Substitutions in a minibinder designed against RsfS

The target was the ribosomal silencing factor RsfS from Acidobacteriota.

Target sequence: MQLNRKVALVLEAAADKKAEDPVALNLKGIASFTDAFVILGGNQRRQTQAICDAVIERLEQKGERPGHVEGYPLGDWILIDFADLIVHVFTRETRDFYKLEMLWGDAPRMAAEGPGSRRNKGASAARKG

Starting binder sequence: NSEEEKKIKNFKKPLAKILKDPLGIDISEKELTPETLRELIKEPKIPEPLKYLLRMLLEKLEQ

Folding the sequences together gives this model.
Amino acid sequence: MQLNRKVALVLEAAADKKAEDPVALNLKGIASFTDAFVILGGNQRRQTQAICDAVIERLEQKGERPGHVEGYPLGDWILIDFADLIVHVFTRETRDFYKLEMLWGDAPRMAAEGPGSRRNKGASAARKG
Amino acid sequence: NSEEEKKIKNFKKPLAKILKDPLGIDISEKELTPETLRELIKEPKIPEPLKYLLRMLLEKLEQ
Repeated sequence: MQLNRKVALVLEAAADKKAEDPVALNLKGIASFTDAFVILGGNQRRQTQAICDAVIERLEQKGERPGHVEGYPLGDWILIDFADLIVHVFTRETRDFYKLEMLWGDAPRMAAEGPGSRRNKGASAARKG
Repeated sequence: NSEEEKKIKNFKKPLAKILKDPLGIDISEKELTPETLRELIKEPKIPEPLKYLLRMLLEKLEQ
């Protein structure tokens, strides 16, 4: 599956669980072990776990399984390893503590390709601006 | 090779910052070698998701 489509499916599944402040970073040429991060927020462990479950289920429906899930029981920082994509699901407090997305502030942001009216820039409502 | 070495250098700065600022672990004078990564993976202060990223980097270095 194309990376941009994986990212779009992740963002769609996360939105269904009302994930906060999604960020998708293109890490090609920057990180050696993956090509993208998606960083998602939840308000507490139950929501971060629900976001994680929804992401995994959505990609499995398209034939993509995670190689590993780390941090699920505690739920303050869940890492989902899809090889060329790593999804991070933080509680708000843990996200503010580590500021992971700020560390790669120069990385290009990725556009989501979700279903419906948010699929591309011309359909626009899924994208700011 | 030189492409992997460049990516490792580019990753060190953000890694060093996340280790230093919230966790108080200073690696500014160290290279990201397999030995250094193995030491970091054993560090109790480092959360398991971050240790997982370090293991991914270690695997790339040892290919």

All structures and binding effects described here were computed, not measured.

Pro22Trp was predicted to leave binding essentially unchanged. In this binder loop, tryptophan lay against the target's Phe97 and Tyr98, as proline had. Binder Asn10 gained a hydrogen bond to the backbone of target Ile30, while binder Leu23 and Pro47 lost contact with target Tyr98, so gains and losses may have cancelled. The starting design remained the incumbent.

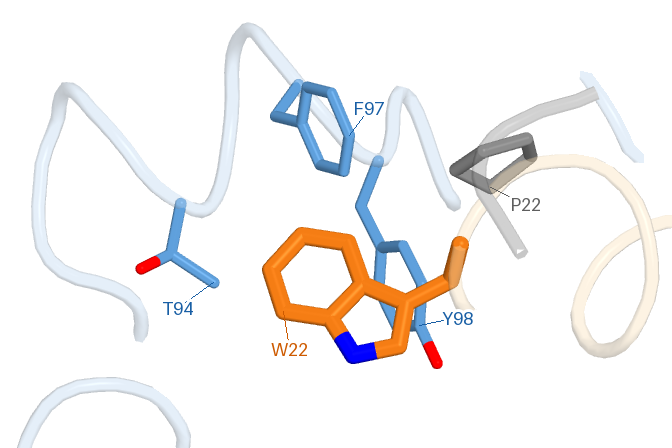
Pro22Trp, with the old side chain in gray, the new one in orange, and target Thr94, Phe97 and Tyr98 in blue. Dashes in these pictures mark polar contacts in a single prediction; only those that persist from model to model count as bonds in the text.

For Leu57Met, in the binder's third helix, the computed call was no real difference. Leucine had rested on target Phe33, whereas methionine only grazed it, suggesting that this contact contributed little. The substitution was not kept.

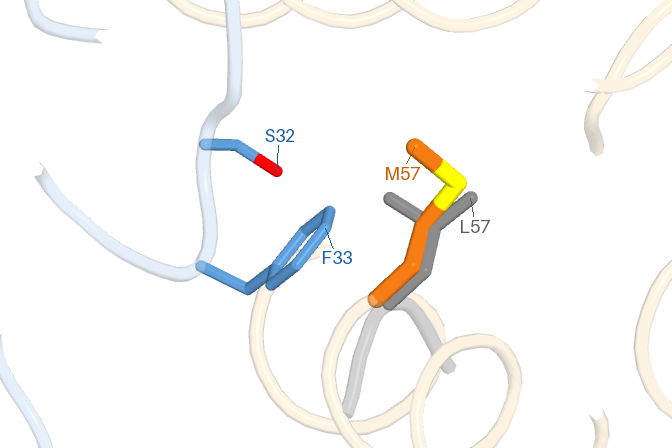
Leu57Met beside target Ser32 and Phe33.

When the binder took on Ile18Met, the predicted result was no appreciable change in binding. This first-helix position kept its contacts with target Tyr98 and Leu103 and also reached Leu100. The longer nonpolar chain seemed to fit without offering an advantage, and isoleucine stayed.

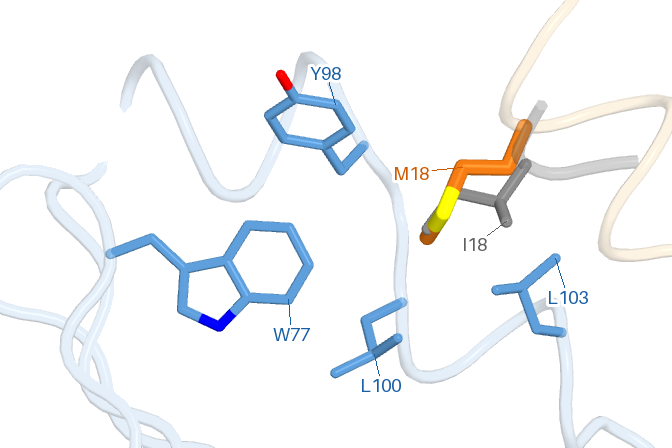
Ile18Met among target Trp77, Tyr98, Leu100 and Leu103.

Phe11Asp gave a better predicted binder. Phenylalanine, in the first helix, had lain against target Phe33 and Trp104. Aspartate gave up Trp104, kept Phe33, and hydrogen-bonded to both the backbone and the side chain of target Ser32. Binder Lys60 also bonded to that backbone and binder Leu15 reached target Phe33, although binder Leu53 and Leu57 drew away from target His88 and Phe33, respectively. A short carboxylate probably suited the polar groups of this target loop better than a ring did. This mutant became the incumbent.

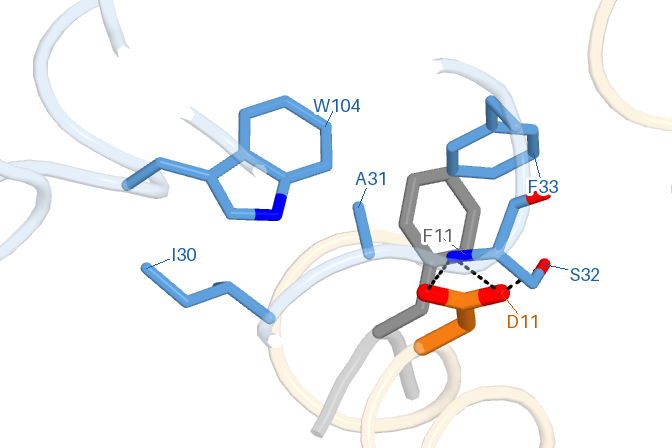
Phe11Asp with target Ile30, Ala31, Ser32, Phe33 and Trp104.

Against the target, the Leu53Phe mutant was predicted to perform far worse than the incumbent. Leucine, in the third helix, had touched target Phe33 and Leu79. Phenylalanine exchanged Leu79 for Trp104, while binder Asp11 sat less closely against target Ser32 and binder Leu15 lost target Phe33. The ring may have been too bulky to fit without disturbing its neighbors.

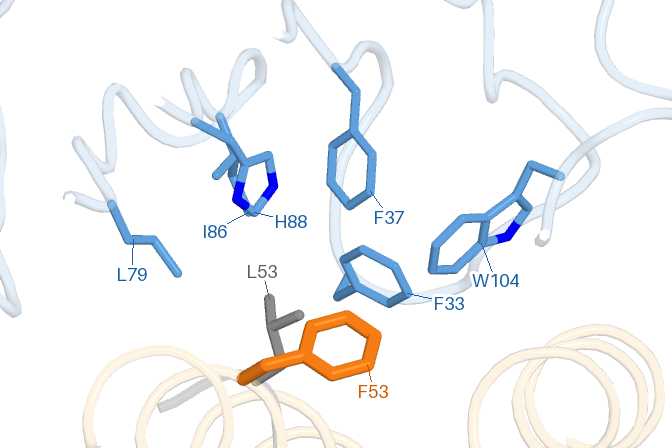
Leu53Phe among target Phe33, Phe37, Leu79 and Trp104.

With Ile18Arg in place, the incumbent was expected to remain the better binder. Arginine preserved the contacts with target Tyr98 and Leu103 and added a hydrogen bond to the Tyr98 backbone. That bond probably did not repay the cost of drawing a charge out of water and onto a largely nonpolar patch.

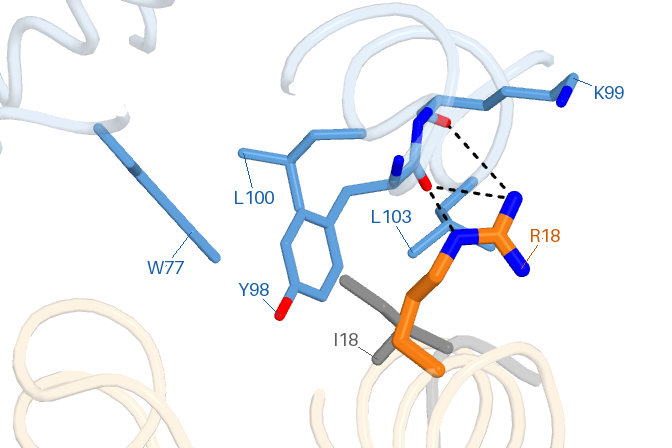
Ile18Arg near target Tyr98, Lys99, Leu100 and Leu103.

Leu57Ala left predicted binding about where it was and was not adopted. In the incumbent, leucine only skimmed target Ser32 and Phe33, and alanine made just a glancing contact with Phe33. The hydrogen bond from binder Lys60 to the target's Ser32 backbone also disappeared, so neither it nor the leucine side chain appeared essential.

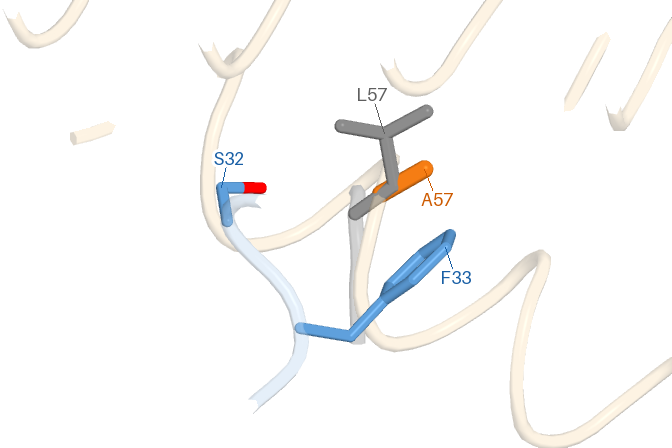
Leu57Ala beside target Ser32 and Phe33.

For Pro22Val, the computed verdict was no meaningful difference, and proline stayed. Valine met the same target rings, Phe97 and Tyr98. Together with the tryptophan result, this suggested that the loop position tolerated nonpolar side chains of quite different sizes.

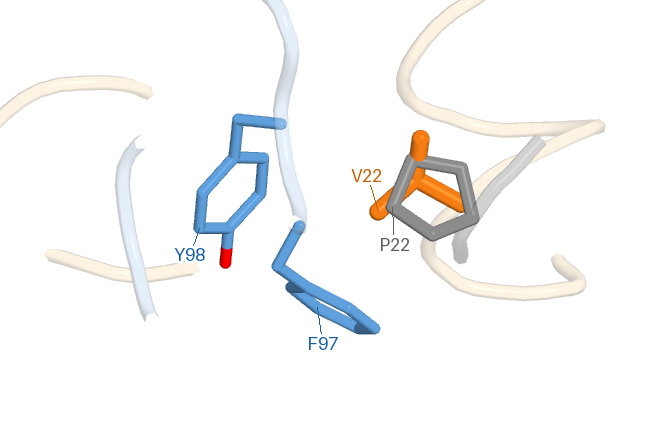
Pro22Val next to target Phe97 and Tyr98.

When the binder took on Leu50Phe, the result was a predicted weakening of binding. Both side chains leaned from the third helix onto target Trp77, and the contacts did not explain the decline.

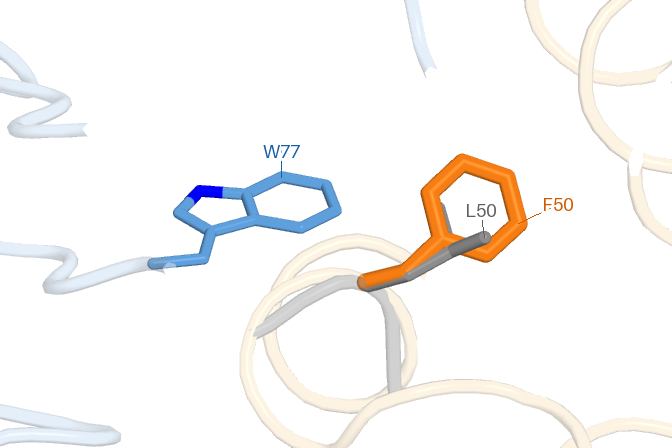
Leu50Phe beside target Trp77.

Met56Arg yielded a worse predicted binder. Methionine, in the third helix, had covered target Phe33 and Ile86. Arginine retained Ile86, formed a salt bridge with target Asp81 and hydrogen-bonded to the target backbone at Phe33 and Ala83. However, the nonpolar contact with Phe33 was lost, as was the bond from binder Lys60 to target Ser32. The new polar interactions apparently could not offset the lost packing and the partial burial of a charge.

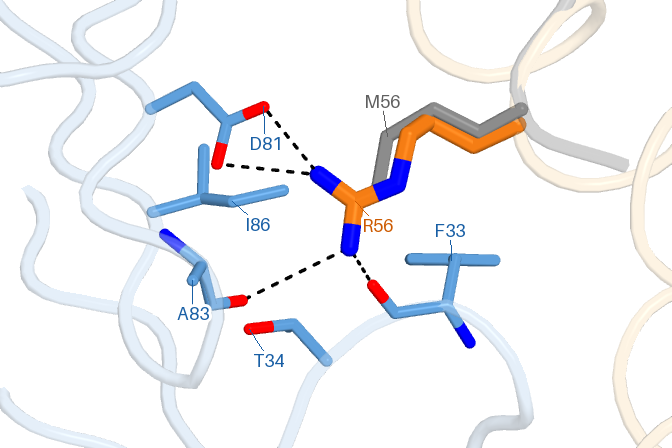
Met56Arg with target Phe33, Asp81, Ala83 and Ile86.

In the predictions, the Leu53Tyr mutant fared much worse against the target than the incumbent. Tyrosine kept target Phe33 but not Leu79, and binder Leu15 again came away from target Phe33. Both aromatic replacements shared these losses, which supported the inference that a large ring fitted this position poorly.

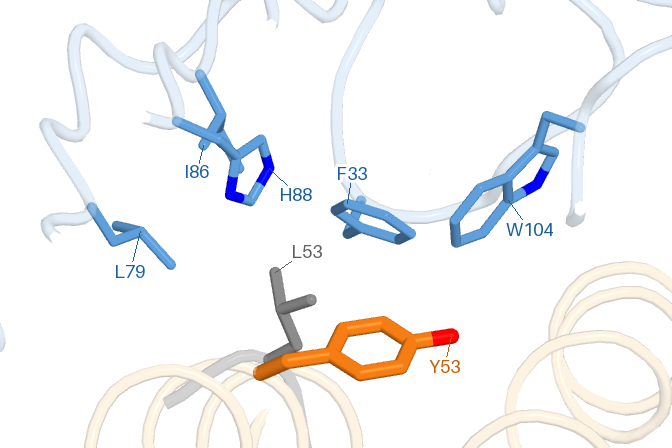
Leu53Tyr among target Phe33, Leu79, Ile86, His88 and Trp104.

With Leu23Tyr introduced, the incumbent was expected to be the better binder by a wide margin. This loop residue still lay on target Tyr98 and now hydrogen-bonded to it. Among other shifts, binder Pro47 lost its contact with that tyrosine and binder Lys60 its bond to target Ser32. The larger side chain may have unsettled the fit around target Tyr98.

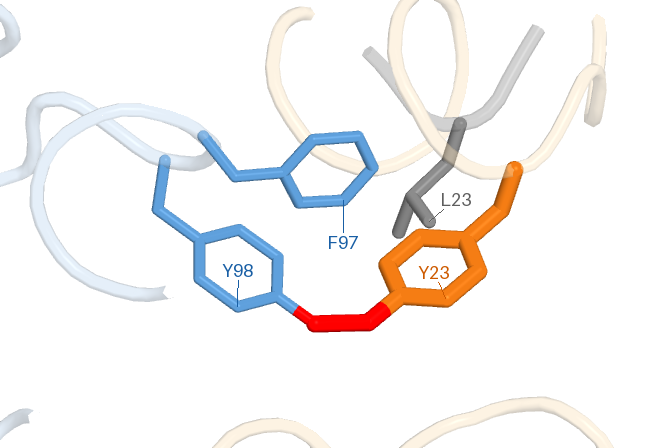
Leu23Tyr next to target Phe97 and Tyr98.

Leu23Phe was predicted to weaken binding. Phenylalanine touched target Tyr98 as leucine had, so the contacts offered no clear cause. Since both rings were unfavorable, shape probably mattered here, with the tyrosine hydroxyl perhaps adding a further penalty.

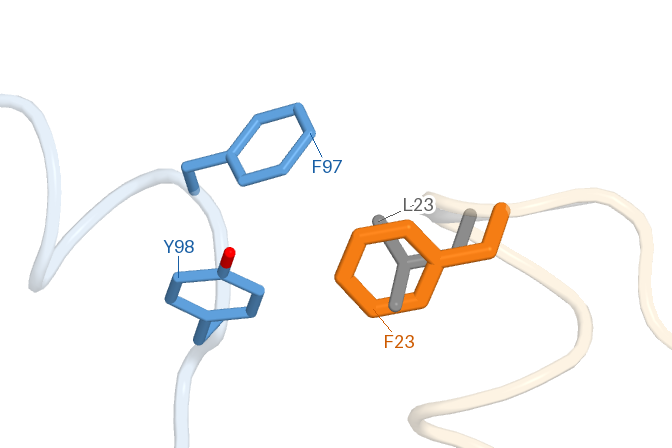
Leu23Phe next to target Phe97 and Tyr98.

For Leu15Phe, in the first helix, the computed call was better binding. Old and new side chains both contacted target Phe33, while binder Leu53 ceased to do so. The new ring may have covered Phe33 more effectively through aromatic packing, although the contacts alone did not establish this. The mutant, carrying Phe11Asp/Leu15Phe, became the incumbent.

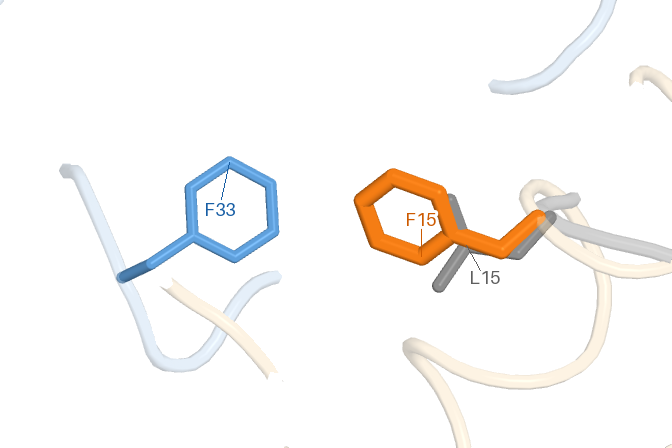
Leu15Phe beside target Phe33.

When the binder took on Asp11Phe, the result was a large predicted loss of binding. The restored phenylalanine could not make aspartate's hydrogen bonds to target Ser32, and it merely brushed target Ile30 and Ala31 instead of returning to Phe33 and Trp104. Binder Lys7 lost target Gly29 and Ala31, and binder Lys60 lost its backbone bond. The reversal supported the value of aspartate and suggested that binder Phe15 left little room for a neighboring ring.

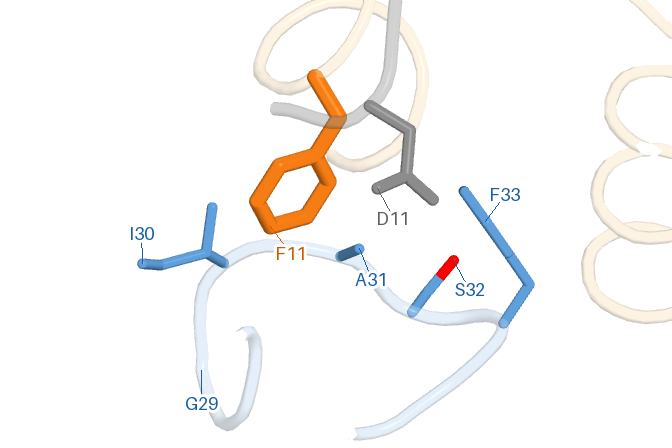
Asp11Phe with target Gly29, Ile30, Ala31, Ser32 and Phe33.

Ile18Glu produced a worse predicted binder. Glutamate still touched target Tyr98 and Leu103 but gained no polar partner on the target. Because either charge was unfavorable here while methionine was tolerated, the patch appeared to need a nonpolar side chain.

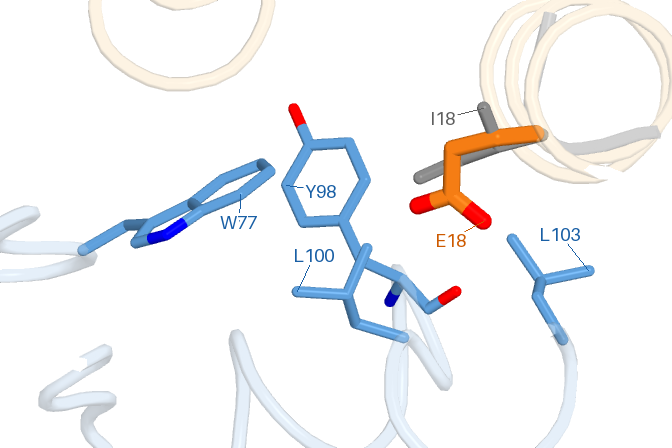
Ile18Glu among target Trp77, Tyr98, Leu100 and Leu103.

The best design overall was Phe11Asp/Leu15Phe, which was predicted to bind far better than the starting design and had a confidently modelled interface.

Final binder sequence: NSEEEKKIKNDKKPFAKILKDPLGIDISEKELTPETLRELIKEPKIPEPLKYLLRMLLEKLEQ

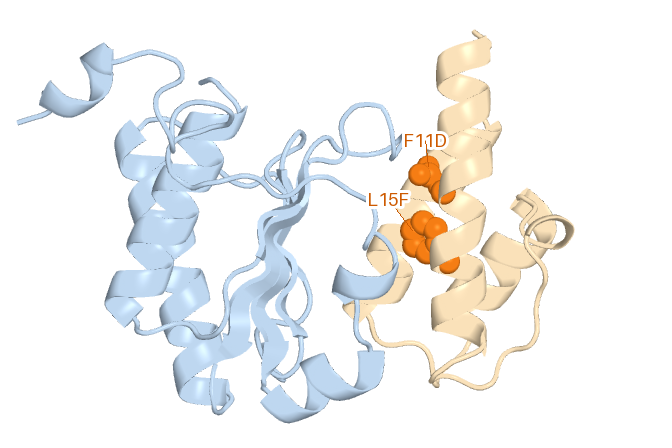
The final complex, with the target in pale blue, the binder in pale orange, and the Phe11Asp/Leu15Phe side chains as orange spheres.

Overall, the predictions favored a binder that met target Ser32 with a short hydrogen-bond acceptor, Asp11, and target Phe33 with aromatic Phe15 and nonpolar Met56. They also favored aliphatic side chains elsewhere: binder Ile18 on target Tyr98 and Leu103, and binder Leu23, Leu50 and Leu53 on target Tyr98, Trp77 and Leu79, respectively. Binder Tyr52, hydrogen-bonded to target Asp81, belonged to the modelled interface but was never varied, as was true of binder Lys7, Pro14, Pro47 and Pro49. Binder positions 22 and 57 tolerated the replacements tried. The changes to avoid, by these predictions, were aromatic rings at binder positions 23, 50 and especially 53, a return to phenylalanine at 11, either charge at 18, and arginine at 56. New hydrogen bonds accompanied a predicted gain at the target's Ser32 loop, but did not compensate for placing charged or bulky polar groups on its nonpolar patches.